Engineer: The target is a DUF3768 domain-containing protein from Sphingomonadales: MINFAELTPEQKAAYVEKVAGLNDQLRANINSPAPNIVVMTQGILAMVDSNPIIAVARQMELMFIVGNYANFSEDNNPHGERDFGDFEWRGVRCYWKIDYYDRQTEWGSPDPSDPGVTCRVLTILRADEY

The starting antibody Fv, with heavy (HC) and light (LC) chains each numbered sequentially, is: VH: QVQLQESGPGLVKPSETLSLTCTVSGFPTASSRSHWVRQAPGKGLEWLGVISYYGLADYNTPFTSRLTISVDTSKNQFSLKLSSVTAADTAVYYCARDHHRIIIHWGQGTLVTVSS VL: EIVLTQSPDFQSVTPKEKVTITCRASQSVSNQLHWYQQKPDQSPKLLIKHASVLNSGIPSRFSGSGSGTDFTLTINSLEAEDAATYYCQQSRSTKWTFGQGTKLEIK

Folding the sequences together gives this model.
Amino acid sequence: MINFAELTPEQKAAYVEKVAGLNDQLRANINSPAPNIVVMTQGILAMVDSNPIIAVARQMELMFIVGNYANFSEDNNPHGERDFGDFEWRGVRCYWKIDYYDRQTEWGSPDPSDPGVTCRVLTILRADEY
Amino acid sequence: QVQLQESGPGLVKPSETLSLTCTVSGFPTASSRSHWVRQAPGKGLEWLGVISYYGLADYNTPFTSRLTISVDTSKNQFSLKLSSVTAADTAVYYCARDHHRIIIHWGQGTLVTVSS
Amino acid sequence: EIVLTQSPDFQSVTPKEKVTITCRASQSVSNQLHWYQQKPDQSPKLLIKHASVLNSGIPSRFSGSGSGTDFTLTINSLEAEDAATYYCQQSRSTKWTFGQGTKLEIK
Repeated sequence: MINFAELTPEQKAAYVEKVAGLNDQLRANINSPAPNIVVMTQGILAMVDSNPIIAVARQMELMFIVGNYANFSEDNNPHGERDFGDFEWRGVRCYWKIDYYDRQTEWGSPDPSDPGVTCRVLTILRADEY
Repeated sequence: QVQLQESGPGLVKPSETLSLTCTVSGFPTASSRSHWVRQAPGKGLEWLGVISYYGLADYNTPFTSRLTISVDTSKNQFSLKLSSVTAADTAVYYCARDHHRIIIHWGQGTLVTVSS
Repeated sequence: EIVLTQSPDFQSVTPKEKVTITCRASQSVSNQLHWYQQKPDQSPKLLIKHASVLNSGIPSRFSGSGSGTDFTLTINSLEAEDAATYYCQQSRSTKWTFGQGTKLEIK
């Protein structure tokens, strides 16, 4: 357990950037996330298609948008963790978010900067589902 | 859904430490932040500080020397300690929680009176 | 520190009237400005988030506008239950700040 009270501002910033870097890595590897998890909500799944070819194409487009997301600003990323973003897809406002769990996904991670004790869960959802 | 409940003593003597706990119902996710806000009688809302679920805190500047916010992730709780209190610290204390700054929940508040 | 200044501090209003409350920020907060309603002995209740987005369950007579430094909360056709104190709050900074509040009373 890290004692943040004893860290300098520079050490706190370095910790936050390590967490953000791990979030970037999950997005960069969105199609091969293991041992982390990528999920889509029912609202997102309803936006693909009953035709399996169209469904695959739409899912690939969505994963590309999220994986390459870089529109971070002080407005949507004030804590510097790069763990949330919003985008428009097929005329609908959508979000992606990353949450940090322990390896069993039962509790929050004891240390989000340590992949050995963390399971990151990236969720793609419609804004109206949140 | 998510509910927040403040608990702690309603009366604290001057110069002592005010100690409050906020219990969050539901399983917290790692990207939430927990806040303390207070309101003196007849006055406006005053933000005190914030803590990430894993313990990284930030405080309103006037309180940096006497305020500590902490978290216990195993109990889904976070707490406030405000040392060296005076009558000016009499207020209703609220806990609040945001999740990715899109969802904001408030507790019901608890009055703390600083009096001899 | 981002200072939020509300106007007016107090207003006595008649039901069915349109009410406008303003909030001015000391520096740009983009759209990260939220409006709360607080009745006596109650927690603040979120009305408007991100300057203009009506929170779930809030009557459509409430609306918000603005960006940057100048923001407005509007109540179209005031109802008696709207007598309360209203606060703006910014989340552009990790350190939140609130306006001083605007109290509305019914004549």

Analyst: All structures and effects of sequence changes are inferred from computed predictions, not measured.

Engineer: What does HC Arg33Tyr/His100Trp/Arg101Asn do?

Analyst: HC Arg33 forms a salt bridge with target Glu81, HC His100 hydrogen-bonds to target Asp83 and Asp99, and HC Arg101 rests against target Asn76 and Pro78. Predicted affinity decreases. No reliable pose emerges, but removing two positive charges may suit this acidic surface poorly.

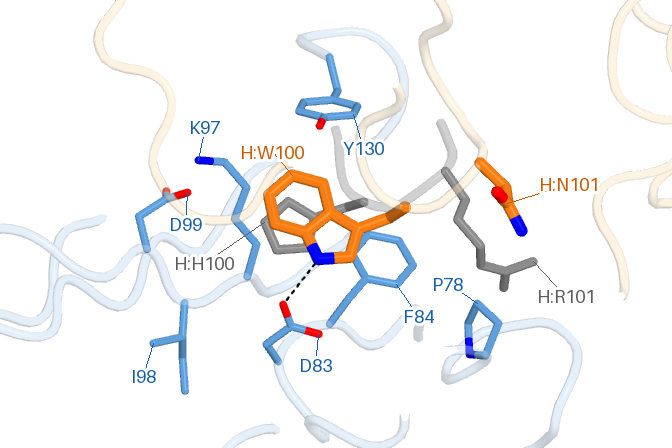
HC His100Trp/Arg101Asn, with old side chains gray, new ones orange, and target residues including Pro78, Asp83 and Phe84 blue. Dashes in these pictures mark polar contacts in a single prediction; a bond that most other predictions lack is treated as absent in the text.

Engineer: And HC Ala30Ser/Tyr53Gln/His99Asp with LC Ser93Gly?

Analyst: HC Ala30 touches target Tyr100, HC Tyr53 meets target Gly108, Ser109 and Pro112, and HC His99's backbone bonds to target Tyr130. LC Ser93 has no stable partner. Computed binding goes up sharply, making this the parent sequence. HC Ser30 hydrogen-bonds to the target backbone at Tyr100 and Ser109, and HC Asp99 pairs with target Lys97, despite target Asp99 nearby. Both may contribute, though neither is tested alone.

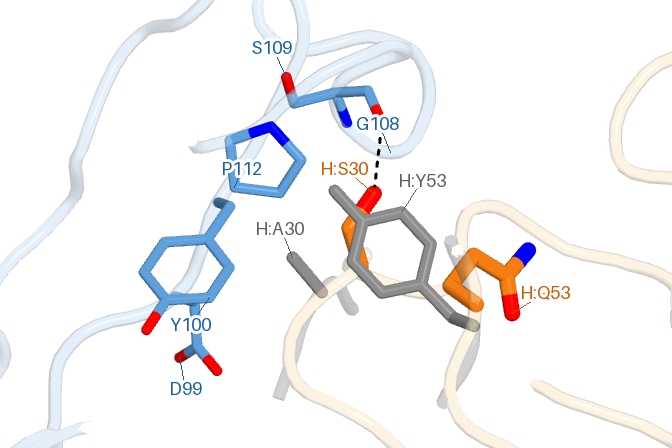
HC Ala30Ser/Tyr53Gln beside target Tyr100, Ser109 and Pro112.

Engineer: What about HC Arg33Gln/Asp99Ala with LC Thr94Tyr?

Analyst: The old HC residues pair with target Glu81 and Lys97, while LC Thr94 touches target Pro78 and His79. This is predicted to be strongly deleterious. The pose is uncertain, but losing both salt bridges is a plausible cause.

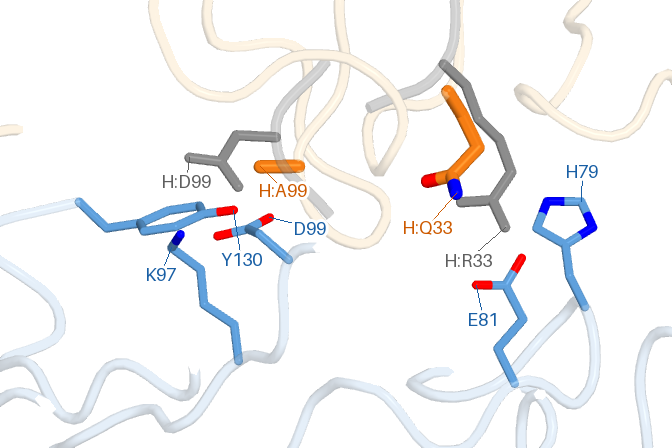
HC Arg33Gln/Asp99Ala near target Glu81 and Lys97.

Engineer: How does HC Pro28Thr/Arg33Thr/Tyr54Ile fare?

Analyst: HC Pro28 shares a backbone bond with target Gly108, HC Arg33 pairs with target Glu81, and HC Tyr54 lies against target Phe4, Tyr15 and Pro112. Predicted affinity decreases steeply. Isoleucine retains some packing, but the backbone bond and salt bridge disappear, which probably matters.

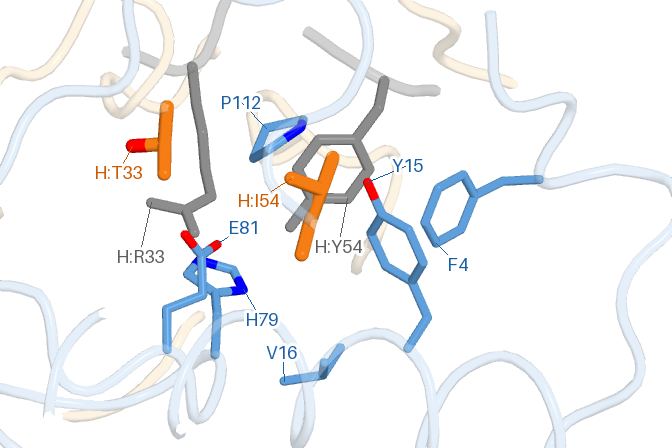
HC Arg33Thr/Tyr54Ile with target Tyr15, His79 and Glu81.

Engineer: And HC Gly26Met/Phe27Ser/Ser31Met/Asp99Val?

Analyst: HC Gly26 and Phe27 sit by target Trp107, HC Ser31 bonds to target Asp99, and HC Asp99 pairs with target Lys97. The variant is expected to hurt badly. Without a dependable structure, I can only suspect the lost ring and charge.

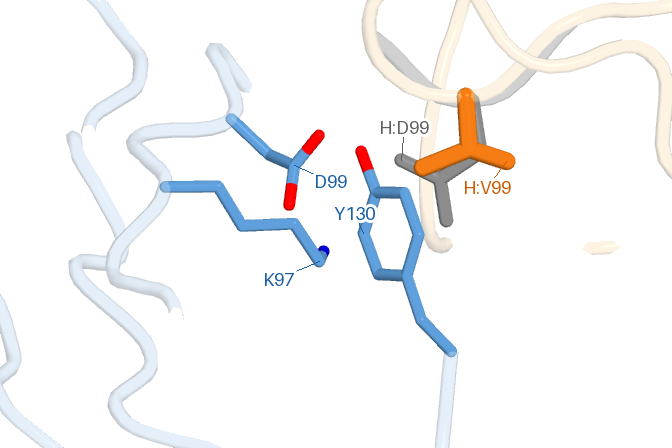
HC Asp99Val beside target Lys97, Asp99 and Tyr130.

Engineer: What about HC Arg33Lys/Leu56Ser with LC Gln32Arg?

Analyst: In order, the old residues contact target His79 and Glu81, Phe4, and Asp75. The combination is predicted to be beneficial and becomes the parent sequence. HC Lys33 keeps the salt bridge, and HC Ser56 still touches target Phe4. LC Arg32 bonds to target Asp75's backbone and reaches Asn76, so a better grip on this acidic loop may explain the gain.

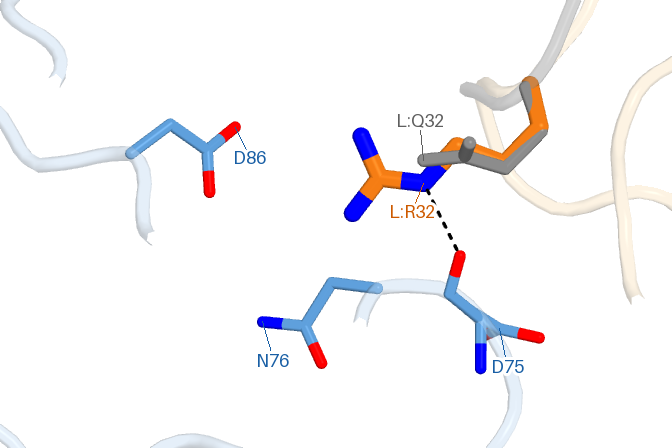
LC Gln32Arg near target Asp75, Asn76 and Asp86.

Engineer: And HC Ser30Ala/Tyr54Phe/Ile102Leu with LC Gly93Glu?

Analyst: HC Ser30 and Tyr54 hydrogen-bond to target Asp99 and Glu81 respectively. HC Ile102 touches target Phe84 and Tyr95, and LC Gly93 grazes target Glu74. Computed binding goes down sharply. Packing largely survives, suggesting that the missing hydroxyls, or the added acid, are costly.

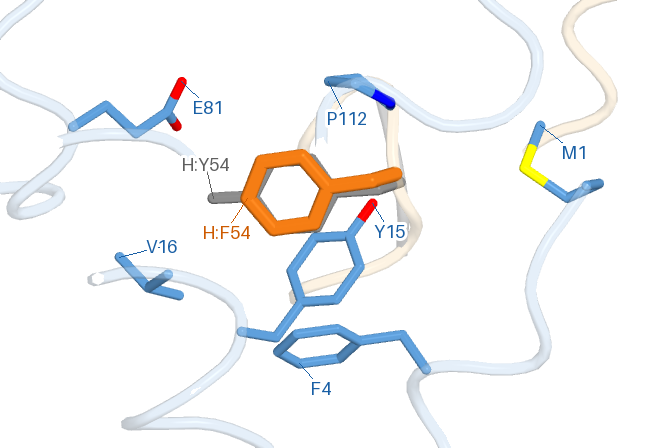
HC Tyr54Phe among target Phe4, Tyr15 and Glu81.

Engineer: What happens with HC Lys33Tyr/Gln53Tyr/Ser56Gly?

Analyst: HC Lys33 pairs with target Glu81, HC Gln53 now bonds to the target backbone at Tyr100 and Ser109, and HC Ser56 touches target Phe4. This is predicted to be very harmful. HC Tyr33 hydrogen-bonds to the glutamate and HC Tyr53 only packs, apparently poor substitutes for a salt bridge and backbone bonds.

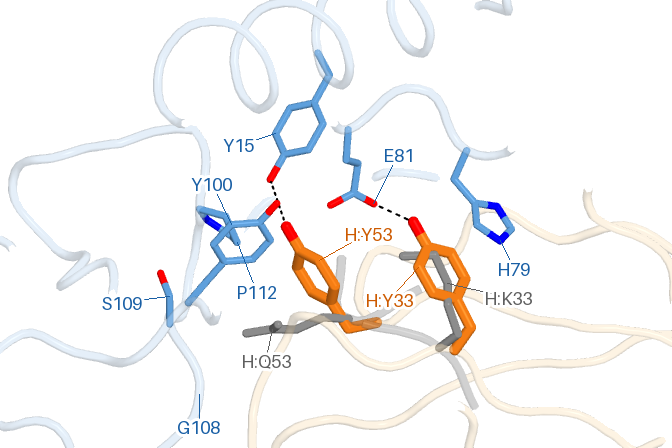
HC Lys33Tyr/Gln53Tyr near target Glu81, Tyr100 and Ser109.

Engineer: And HC Tyr54Val with LC His50Pro/Gly93Tyr?

Analyst: HC Tyr54 spans the target's Phe4 patch and Glu81, LC His50 bonds to target Tyr95, and LC Gly93 skims target Pro78. Predicted affinity decreases greatly. Valine and proline cannot make those side-chain hydrogen bonds, and HC Asp99 loses its salt bridge, so several losses probably combine.

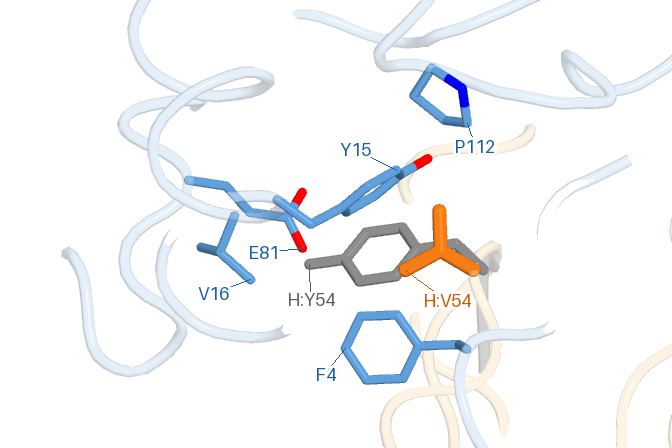
HC Tyr54Val with target Phe4, Val16 and Glu81.

Engineer: How about HC Tyr54Ser/His100Tyr/Ile102Tyr with LC Arg92Tyr?

Analyst: HC Tyr54 covers that same patch, HC His100 and Ile102 share target Phe84, and LC Arg92 pairs with target Asp75. These changes are expected to hurt considerably. The antibody shifts, losing salt bridges to target Asp75 and Glu81. HC Ser54 keeps a hydrogen bond but no packing, which may add to the cost.

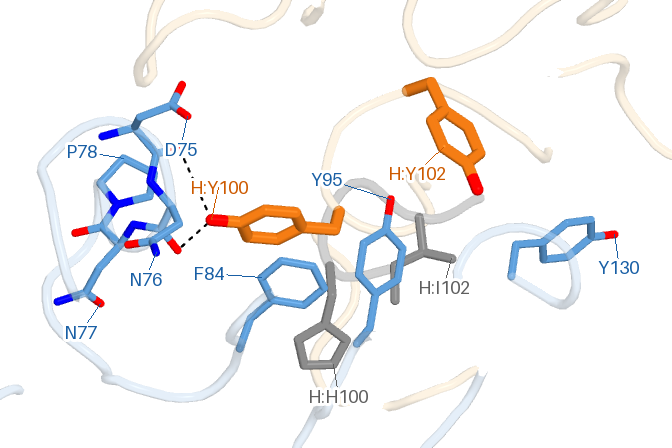
HC His100Tyr/Ile102Tyr near target Phe84, Tyr95 and Tyr130.

Engineer: And HC Thr29Asp/Ser30Val/Tyr54Met/Asp99Tyr?

Analyst: In order, the old residues brush target Tyr101 and bond to target Asp99, Glu81 and Lys97. Computed binding goes down markedly. HC Asp29 sits near target Asp99, probably repelling it. HC Val30 makes no hydrogen bonds, HC Met54 touches only target Tyr15, and HC Tyr99 trades the salt bridge for hydrogen bonds.

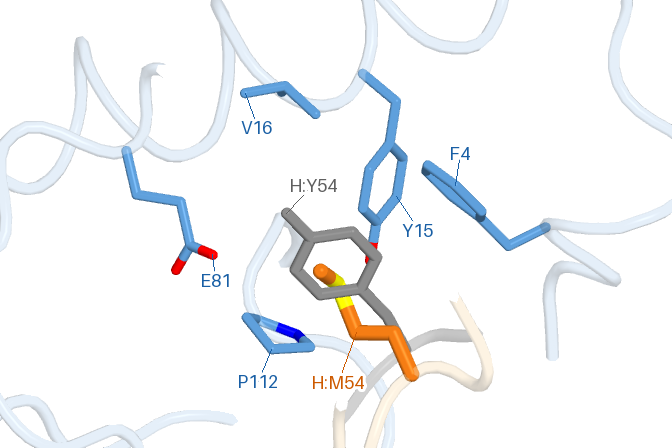
HC Tyr54Met among target Phe4, Tyr15 and Pro112.

Engineer: What does HC Phe27Lys/Lys33Thr/Ser56Val/Ile103Ala do?

Analyst: HC Phe27 lies against target Tyr101 and Glu106, and the others contact target Glu81, Phe4 and Tyr130 respectively. The set is predicted to be highly deleterious. No trustworthy pose explains why, though lost packing and another broken salt bridge are candidates.

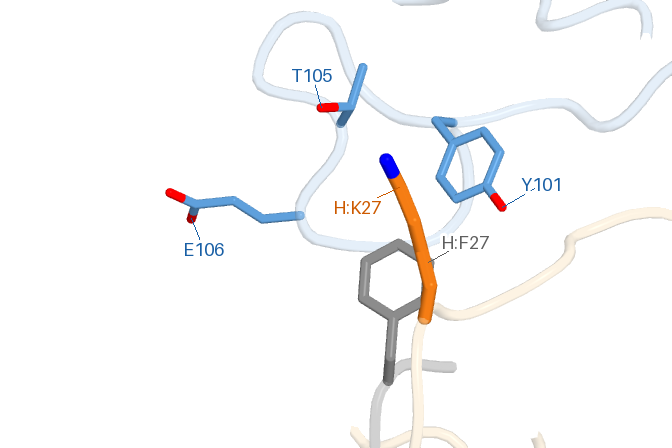
HC Phe27Lys beside target Tyr101, Thr105 and Glu106.

Engineer: And HC Gln53Tyr/Gly55Val/Ile102Tyr?

Analyst: HC Gln53 bonds to the target backbone, HC Gly55 grazes target Phe4, and HC Ile102 meets target Phe84 and Tyr95. Predicted affinity decreases substantially. HC Tyr53 lies against target prolines, HC Val55 against target His79, and HC Tyr102 against target Tyr130. This packing seemingly cannot replace the original contacts.

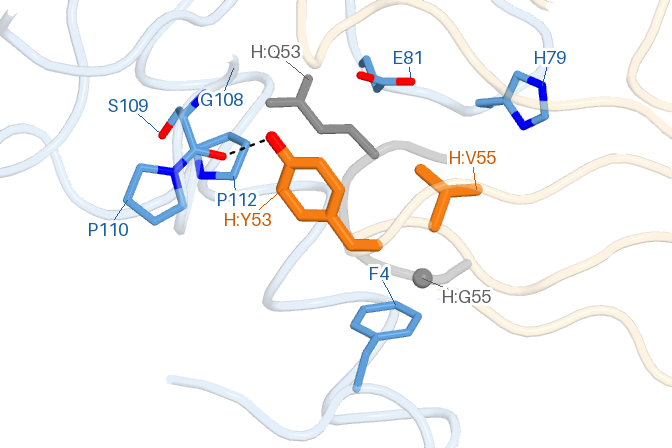
HC Gln53Tyr/Gly55Val near target His79, Ser109 and Pro112.

Engineer: What about HC Gly55Met with LC Arg32Leu/His50Leu?

Analyst: HC Gly55 makes little contact, while LC Arg32 and His50 hydrogen-bond to target Asp75 and Tyr95. This is predicted to be severely harmful. HC Met55 and LC Leu50 add packing, but LC Leu32 disengages, suggesting that the lost polar contacts matter more.

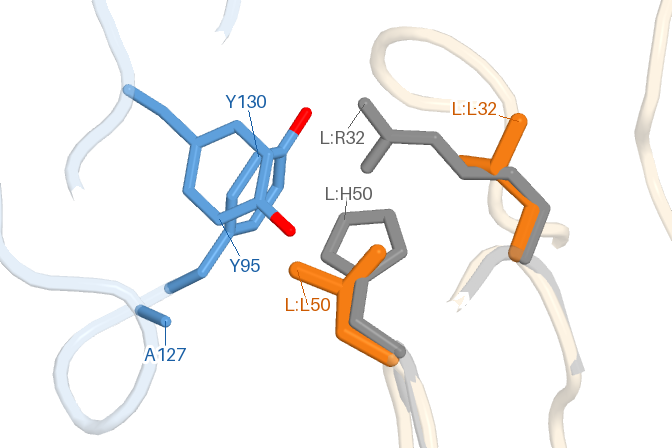
LC Arg32Leu/His50Leu with target Tyr95 and Tyr130, the old binder overlaid on the new pose.

Engineer: And HC Gly26Asp/Thr29Asn/Ser56Lys with LC Lys49Val?

Analyst: HC Gly26 and Thr29 scarcely engage, HC Ser56 touches target Phe4, and framework residue LC Lys49 bonds to target Ala127's backbone. Computed binding goes down. That bond vanishes but others form, including one from HC Lys56 to target His79's backbone, so the contacts give no clear explanation.

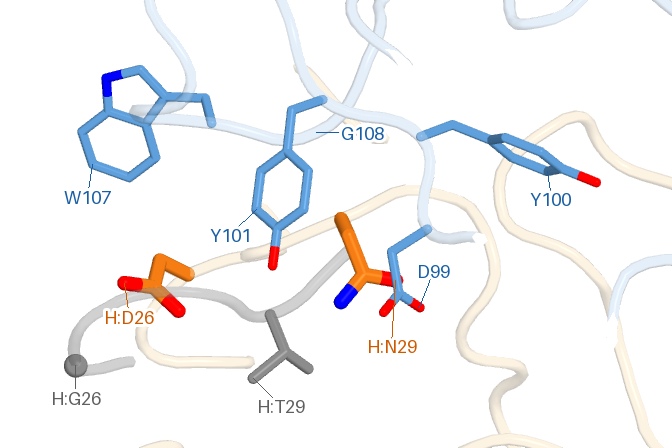
HC Gly26Asp/Thr29Asn near target Tyr101 and Trp107, the old binder overlaid on the new pose.

Engineer: How does HC Ser31Asp/His100Leu with LC Gly93Glu fare?

Analyst: HC Ser31 brushes target Asp99, HC His100 bonds to target Asp83 and Ile98's backbone, and LC Gly93 skims target Glu74. The variant is expected to hurt greatly. HC Leu100 packs without those bonds, and HC Asp31 probably repels target Asp83 and Asp99.

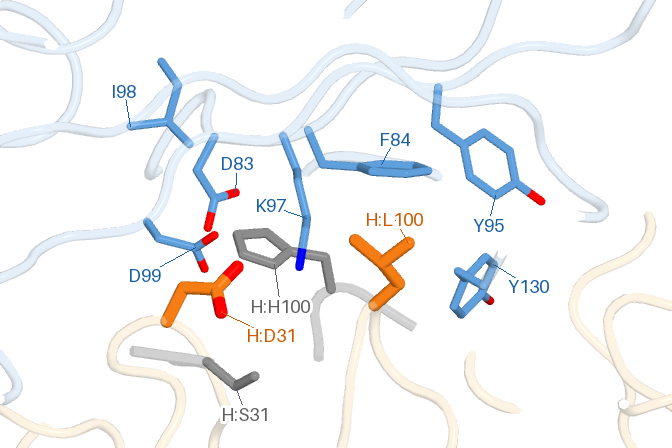
HC Ser31Asp/His100Leu beside target Asp83, Phe84 and Asp99.

Engineer: Which design is best overall?

Analyst: The one carrying HC Ala30Ser/Arg33Lys/Tyr53Gln/Leu56Ser/His99Asp and LC Gln32Arg/Ser93Gly, with predicted affinity far above the start: VH: QVQLQESGPGLVKPSETLSLTCTVSGFPTSSSKSHWVRQAPGKGLEWLGVISQYGSADYNTPFTSRLTISVDTSKNQFSLKLSSVTAADTAVYYCARDDHRIIIHWGQGTLVTVSS VL: EIVLTQSPDFQSVTPKEKVTITCRASQSVSNRLHWYQQKPDQSPKLLIKHASVLNSGIPSRFSGSGSGTDFTLTINSLEAEDAATYYCQQSRGTKWTFGQGTKLEIK

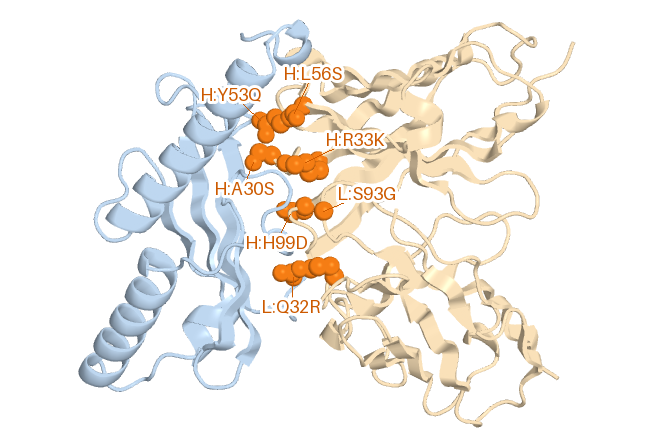
The final complex, with the target pale blue, the binder pale orange and changed side chains as orange spheres.

Engineer: What does this target want from a binder?

Analyst: The predictions favor matched charges: lysine or arginine at HC 33 for target Glu81, arginines at LC 32 and 92 around target Asp75, and aspartate at HC 99 for target Lys97. They favor hydrogen bonding from HC Ser30, Gln53 and His100 and from LC His50. HC Tyr54 supplies both a ring for the target's Phe4 and Tyr15 patch and a hydroxyl for Glu81, while HC Ile102 fits against target Phe84 and Tyr95.

They disfavor acids at HC 29 or 31, neutral residues at HC 33, and trading polar bonds for hydrophobic bulk. Because every variant combines changes, each single-position preference remains an inference.